# Reading a Minibinder Interface on a PadR-Family Regulator

The target is a transcriptional regulator of the PadR family, a group of DNA-binding proteins; the sequence shown may be only one of its domains. The binder is a 64-residue minibinder. All structures and changes in binding described here come from computer prediction, and nothing has been tested at the bench.

Target sequence: MVPGQSQALANLRRGVVEHCILASLRSGERYGFDIARDLEGTLLASAGTLYPLLSRLRKTGLVASSWQESTEGPPRRYYRLTDDGEAALQAFESAWVPFRDAVDAALSDHPTPIDHSTVDHQEEPS

Starting binder sequence: QGFNPIVYAVMYAIDRLPPDAEEAHRQIRDLRRRLDELYGDNPEAQRAYEEALRMLDAVADDLD

Predicted starting complex, target first:
């Protein structure tokens, strides 16, 4: 594995996953376990990546935690979206769609070189 | 759901850490010691053990 490539990909994924965590909290407070379960799979590789992300989101004020009293055990820690977190998520949503579209367009414009059946598209002289 | 039992147990404990930072730090230190005693020398558990430690590191760093 090329170290510089792996770190760059990790940084890109982290920013996307952080905003997916914020989105998961839009509908209400959640335990950390519930957040991990909702994101399990392609977006969250392991629980070991969730808690560092939650810590960063709390330190930057985008997520807050609270404790819910329980009649049957110790209090449980919930996470919730803050007003700053909602604002950050809205900014991300506004930036994400044009970014995604630009990437998809670039990838579509340079397809795999082998075509089985081609209609020659004459480029417009301009 | 699909989590390793060690990781699951640590997630369970993290969700129940007390609000008091001093007590929470003490409980995290106790958890680290117990994990090391149980799994530190178990090569089949190393990946999950190291993941659990990263989770505890992150939570400990988040306490003030």
């Amino acid at each position: 594995m090329v170290p510089g490539q792996s770190q760059a990909l990790a940084n890109l994924r982290r920013g996307v996953v952080e905003h997916c965590i914020l989105a998961s909290l839009r509908s209400g407070e959640r335990y950390g376990f519930d957040i991990a379960r909702d994101l399990e799979g392609t977006l969250l590789a392991s629980a070991g990546t969730l808690y560092p992300l939650l810590s960063r989101l709390r330190k930057t004020g985008l997520v807050a935690s609270s404790w819910q009293e329980s009649t049957e055990g110790p209090p449980r820690r919930y996470y919730r979206l803050t007003d700053d977190g909602e604002a950050a998520l809205q900014a991300f949503e506004s930036a994400w769609v044009p970014f995604r579209d630009a990437v998809d367009a670039a990838l579509s414009d340079h397809p795999t070189p082998i075509d089985h059946s081609t209609v020659d598209h004459q480029e417009e002289p301009s | 759901q699909g989590f390793n039992p060690i990781v699951y147990a640590v997630m369970y404990a993290i969700d129940r850490l007390p609000p008091d930072a001093e007590e929470a730090h003490r409980q995290i230190r106790d958890l680290r010691r117990r994990l090391d005693e149980l799994y530190g020398d178990n090569p089949e558990a190393q990946r999950a053990y190291e993941e659990a430690l990263r989770m505890l590191d992150a939570v400990a760093d988040d306490l003030d």

The starting design meets the target with a short N-terminal loop, its first helix, the loop after that helix, and its third helix. In the middle, binder residues Phe3, Tyr8, Met11 and Ile14 lie against a mostly greasy patch formed by target Phe33, Ala36, Ala47 and Tyr51. At the end of the first helix, Asp15 forms a salt bridge with target Arg76, while its backbone pairs with that of target Arg77. Arg16 sits beside the same Arg76, and Pro19 rests on target Trp67. On the third helix, Glu51 hydrogen-bonds around target Ser46 to Gly48, Met55 and Ala58 cover Tyr51, and Asp61 and Asp62 face the basic residues Arg58, Lys59 and Arg77.

Each variant below is compared with the current lead, the best design so far.

## Arg16Lys

The Arg16Lys variant is expected to be a weaker binder than the starting design, which stays the lead. Arg16, at the end of the first helix, lies against target Arg76 despite their matching charges. Lysine keeps the positive charge, so the likely repulsion remains. The model does not place this variant confidently, so its new contacts cannot be read.

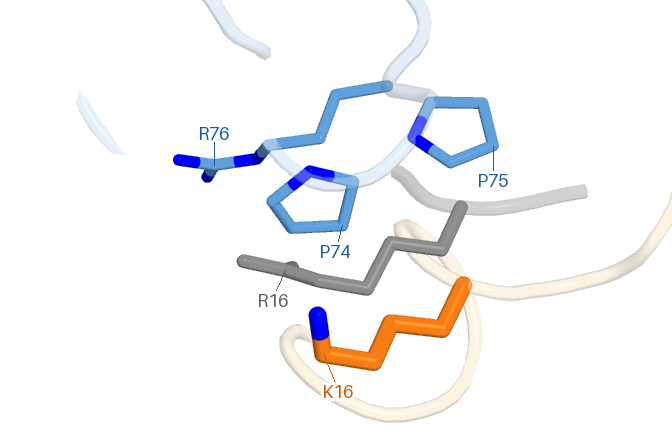
Arg16Lys near target Pro74, Pro75 and Arg76, with the old side chain gray, the new one orange and the target's residues blue. Only one of the repeated predictions is pictured each time, with dashes for its possible hydrogen bonds; a bond that most other predictions lack is treated as absent in the text.

## Asp15Ala

With Asp15Ala, the design is expected to be a much weaker binder, and the lead is unchanged. Asp15 is the acidic partner of target Arg76. Alanine has no charge to offer, which probably explains much of the predicted loss, although the complex is again not placed with confidence.

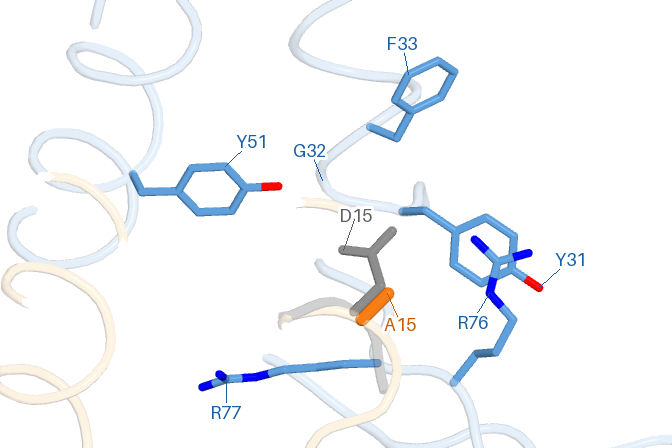
Asp15Ala laid onto the earlier design's pose, near target Gly32, Phe33, Arg76 and Arg77.

## Arg16Tyr

Arg16Tyr is expected to be a much stronger binder than the starting design, and it becomes the current lead. Tyr16 still lies against target Arg76 and now also reaches Pro74. A plausible reason is that an uncharged aromatic ring removes the clash of like charges and suits the proline surface. Neighboring Asp15 also settles more closely against Arg76.

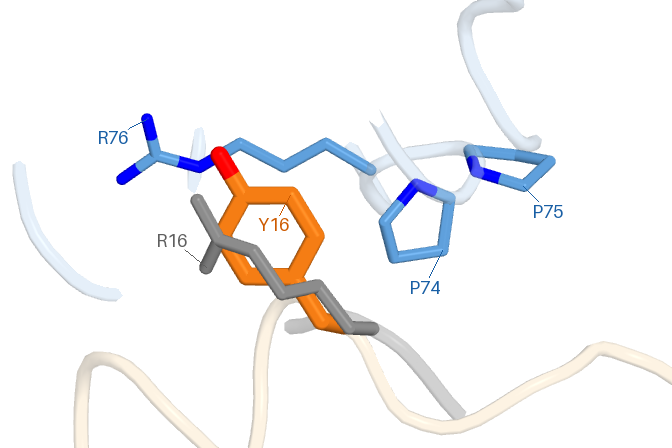
Arg16Tyr near target Pro74, Pro75 and Arg76.

## Tyr8Leu

Made on the Tyr16 lead, Tyr8Leu is expected to bind about as strongly as its parent, so the lead stays. Tyr8, on the first helix, covers target Phe33 and hydrogen-bonds to Glu40. Leu8 keeps the first contact and gives up the second, and Glu51 loses its bond to Ser46. The greasy contact with Phe33 appears to be enough at this position.

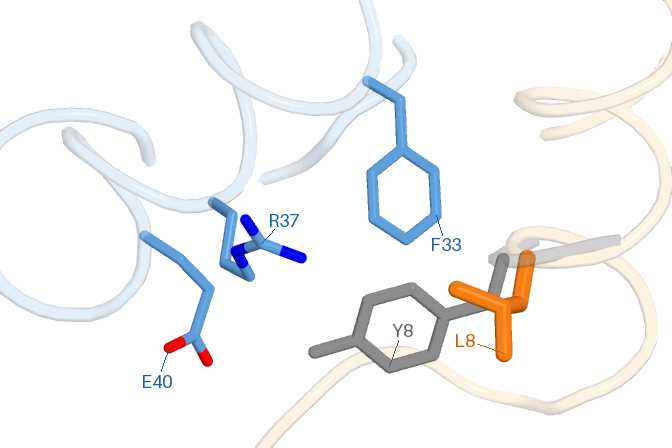
Tyr8Leu near target Phe33, Arg37 and Glu40.

## Met11Tyr/Pro19Tyr/Val59Met

This triple variant is expected to be a weaker binder than the current lead, which is kept. Tyr11 still touches target Phe33, Ala36, Ala47 and Tyr51, and its side chain adds a hydrogen bond to the backbone of Ala47. Tyr19 stays on Trp67, and Met59 stays on Tyr51. The contacts therefore do not explain the decline, and the three mutations cannot be separated.

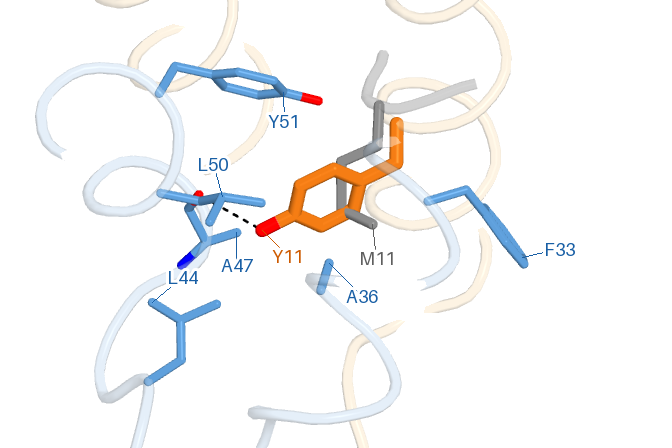
Met11Tyr near target Phe33, Ala36, Ala47 and Tyr51.

## Phe3His/Ile14Gly/Tyr16Phe

Together, these mutations are expected to give a much weaker binder, and the lead does not change. In the lead, Phe3 lies in the N-terminal loop and covers target Ala36, Glu40, Leu44, Ser46 and Ala47; His3 only grazes Glu40. Gly14 has almost no hold on Tyr51, probably because glycine lacks a side chain. Phe16, by contrast, keeps the contacts of Tyr16 with Pro74 and Arg76. Hydrogen bonds from Leu17 and Glu51 also disappear, but no single mutation can be blamed.

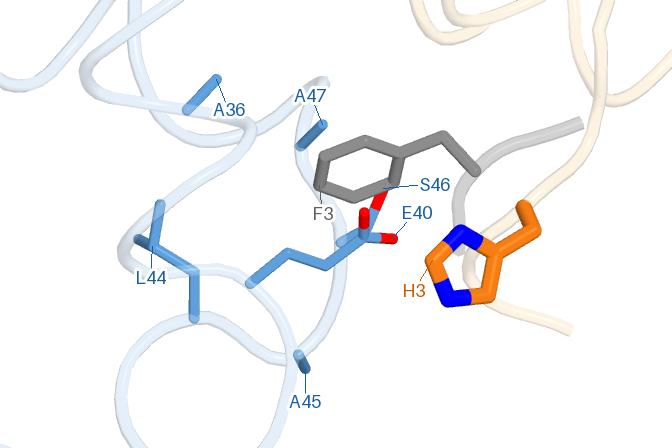
Phe3His near target Ala36, Glu40, Leu44, Ser46 and Ala47.

## Gly2Ala/Met11Thr/Arg54Lys

This combination is expected to be neither stronger nor weaker than the current lead by any clear margin, so the lead remains. Thr11 holds on to target Phe33 and Tyr51 but releases Ala36 and Ala47. Positions 2 and 54 sit at the edge and make only slight contact to begin with. Threonine's smaller size may account for the reduced coverage, which seems tolerable here.

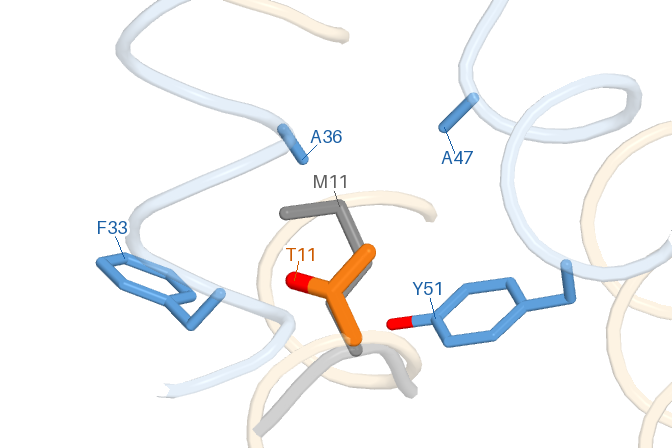
Met11Thr near target Phe33, Ala36, Ala47 and Tyr51.

## Phe3Tyr/Tyr8Leu/Leu17Phe

The variant with these three mutations is expected to be a stronger binder than the Tyr16 lead, and it takes over as the current lead. The side chain of Tyr3 hydrogen-bonds to the backbone of target Ala36, and its own backbone bonds to Glu40, while its ring still covers Ala36, Glu40 and Ala47. Leu8 keeps Phe33, and Phe17 keeps its backbone bond to Trp67. Since Tyr8Leu alone changes little, the gain probably involves Tyr3, Phe17 or both; Tyr3 has the clearer new contacts.

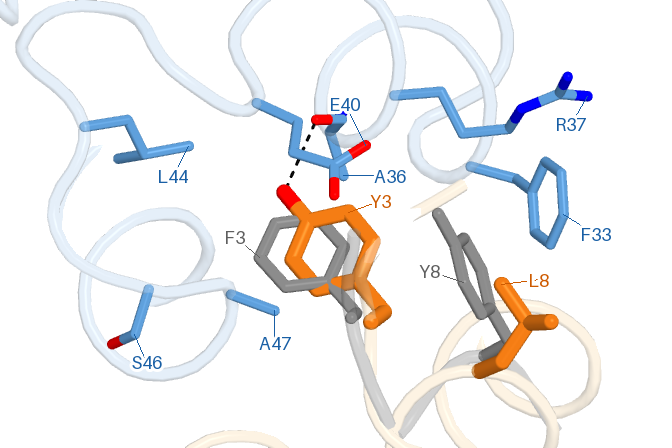
Phe3Tyr and Tyr8Leu near target Phe33, Ala36, Glu40 and Ala47.

## Asp15Met/Glu51Tyr/Ala58Lys

On the new lead, this trio is expected to be a much weaker binder, so the lead stands. Asp15 now also hydrogen-bonds to the backbone of target Gly32 and Phe33, and Glu51 bonds to that of Ala47 and Gly48. Methionine and tyrosine both lack the acidic charge they replace, a likely part of the problem. The model finds no reliable placement, and the mutations' shares are unknown.

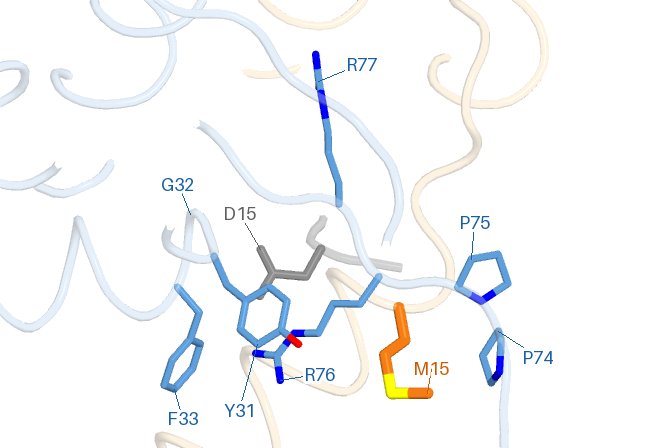
Asp15Met laid onto the earlier design's pose, near target Gly32, Phe33, Arg76 and Arg77.

## Ile14Thr/Glu51Ala/Met55Gln

This variant, too, is expected to bind much more weakly than the current lead, which is retained. Ile14 and Met55 both lie against target Tyr51, and Met55 also touches Ala47. Threonine and glutamine bring polarity to that greasy contact, which may hurt, while Ala51 cannot replace the hydrogen bonds of Glu51's side chain. With no dependable pose, the effects cannot be divided.

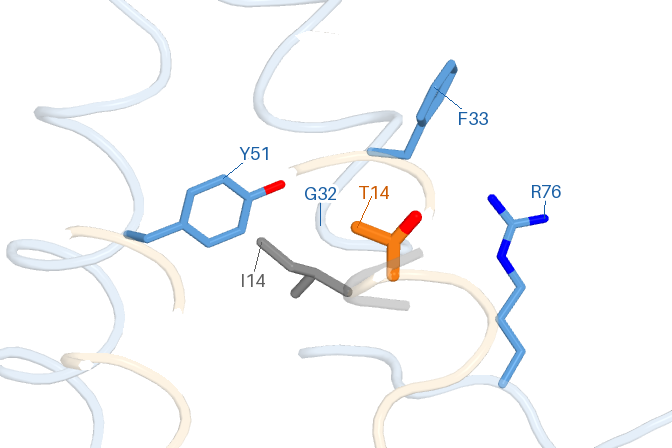
Ile14Thr laid onto the earlier design's pose, near target Phe33, Tyr51 and Arg76.

## Pro19Leu/Glu51Pro/Arg54Leu

The expected result is a much weaker binder, leaving the lead in place. Pro19 covers target Trp67, Glu51 bonds near the start of the target helix at Ala47 and Gly48, and Arg54 only brushes Ser46 and Gly48. Proline fits poorly inside a helix, so Pro51 may disturb the binder's third helix. That remains an inference, because the predicted pose is uncertain and three mutations arrive together.

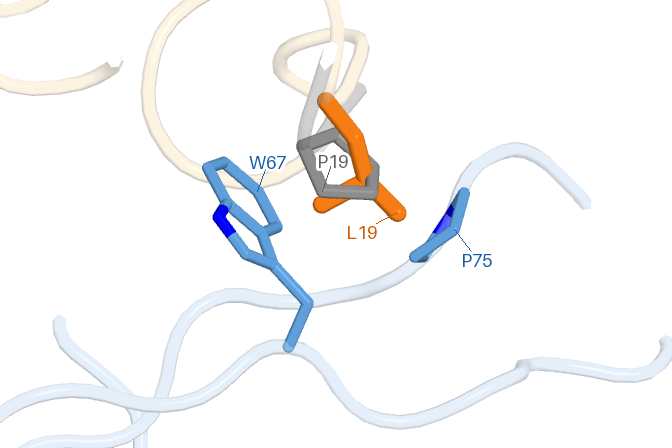
Pro19Leu near target Trp67 and Pro75.

## Met11Gln

Met11Gln alone is expected to be a weaker binder than the current lead, which continues unchanged. Gln11 keeps target Phe33 and Ala47 but loses Ala36 and Tyr51. Tyr3 also loses its contacts with Ala36 and its backbone bond to Glu40, while Glu51 gains a bond to Ser46. Glutamine's polar end is probably a poor match for this greasy patch.

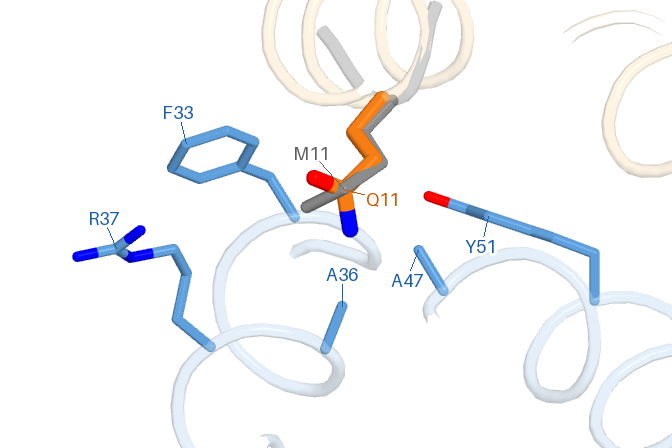
Met11Gln near target Phe33, Ala36, Ala47 and Tyr51.

## Gly2Lys/Tyr3Asn/Pro19Trp

This triple variant is expected to be a much weaker binder, and the lead holds. Asn3 still hydrogen-bonds to target Glu40 but no longer covers Ala36 or Ala47, probably because it lacks tyrosine's broad ring. Lys2 loses the backbone bond that Gly2 makes to Glu40. Trp19 still lies on Trp67. The result belongs to the set, not to any one mutation.

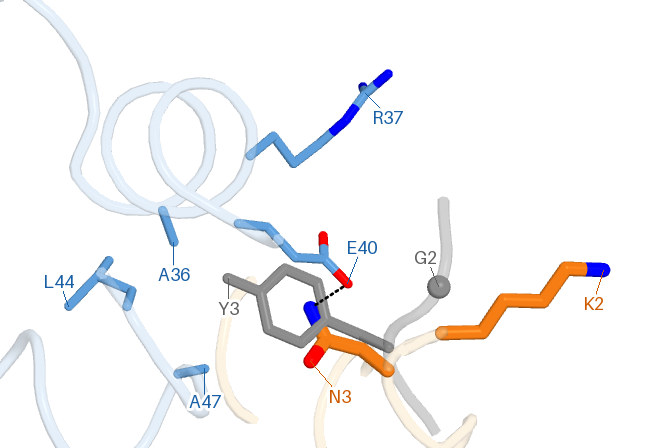
Tyr3Asn and Gly2Lys near target Ala36, Glu40 and Ala47.

## Asp15Asn

Asp15Asn, a single mutation, is expected to be a much weaker binder than the current lead, which stays. Asparagine is close to aspartate in size but carries no charge. Asn15 makes only marginal contact with target Tyr31, Phe33 and Arg76, and the salt bridge is gone. The negative charge itself therefore seems important.

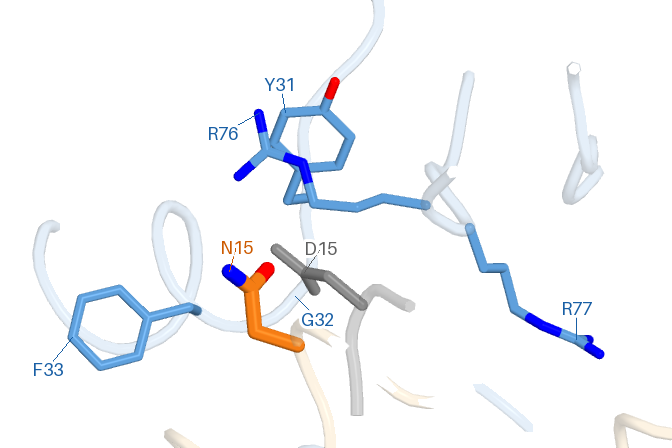
Asp15Asn near target Gly32, Phe33, Arg76 and Arg77.

## Pro19Ala/Glu51Pro/Asp62Ser

Again the variant is expected to bind much more weakly, with no change of lead. Asp62, near the end of the third helix, forms salt bridges with target Arg58 and Arg77 and bonds to Ser55. Serine has no charge to offer those arginines, a plausible contributor. Pro51 and Ala19 change at the same time, and the pose is unreliable, so the cause stays open.

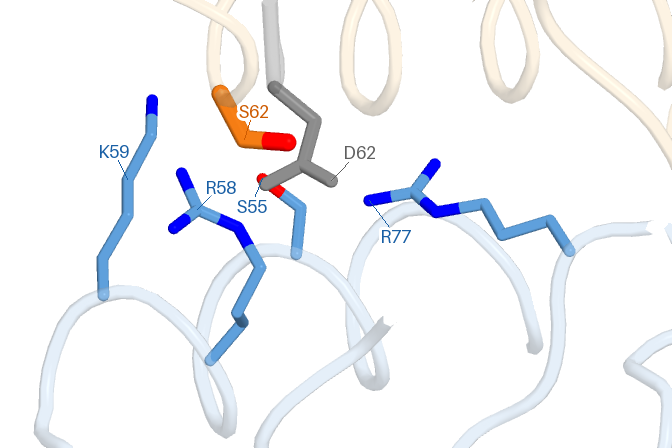
Asp62Ser laid onto the earlier design's pose, near target Ser55, Arg58 and Arg77.

## Gln1Lys/Tyr16Met/Met55Phe

This last combination is expected to be a much weaker binder than the current lead. Tyr16 covers target Pro74 and Arg76, Met55 covers Ala47 and Tyr51, and Gln1 makes only slight contact with Arg37 and Glu40. No confident model of the variant emerges, so the contacts do not show which mutation matters.

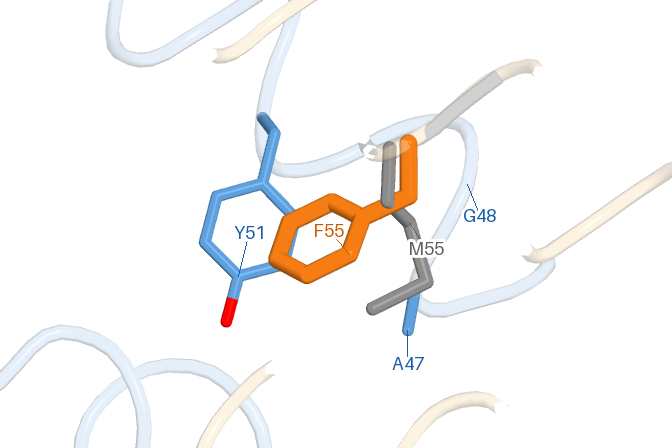
Met55Phe laid onto the earlier design's pose, near target Ala47, Gly48 and Tyr51.

## The final design

The best design overall carries Phe3Tyr, Tyr8Leu, Arg16Tyr and Leu17Phe, and is expected to be a much stronger binder than the starting design.

Final binder sequence: QGYNPIVLAVMYAIDYFPPDAEEAHRQIRDLRRRLDELYGDNPEAQRAYEEALRMLDAVADDLD

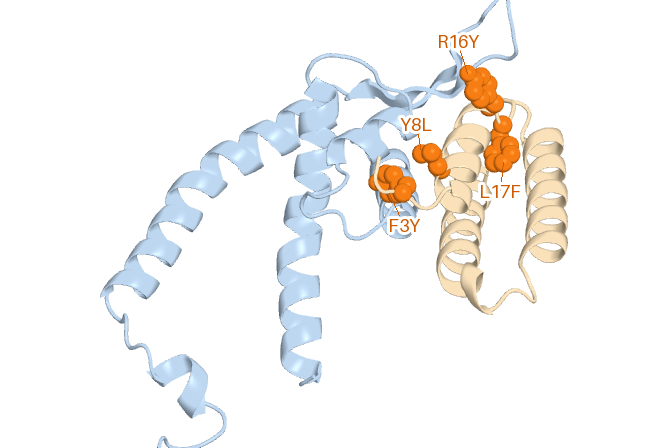
The whole final complex, with the target pale blue, the binder pale orange and the side chains that differ from the start shown as orange spheres.

## What this target wants from a binder

The predictions most clearly favor an aspartate at position 15, facing target Arg76: alanine and asparagine each bring a large predicted loss on their own. Next to it, position 16 favors tyrosine over arginine or lysine, so a positive charge beside Arg76 is best avoided. Phenylalanine keeps the same contacts there, but appears only in a losing combination.

The greasy patch around Phe33, Ala36, Ala47 and Tyr51 favors nonpolar side chains. Methionine suits position 11, where glutamine alone is predicted to be worse, though threonine is tolerated in one combination. Leucine and tyrosine do about equally well at position 8. Position 3 seems to favor a tyrosine, which combines a ring with hydrogen bonding; histidine and asparagine there appear only in losing groups.

Other advice is more tentative, because the mutations come bundled. Keeping Ile14 and Met55 against Tyr51, Pro19 on Trp67, Glu51 near Ala47 and Gly48, and Asp62 facing Arg58 and Arg77 is the safer choice. Every variant that changes one of these is predicted to be weaker, but none isolates its effect. Proline within the third helix is also best avoided on general grounds.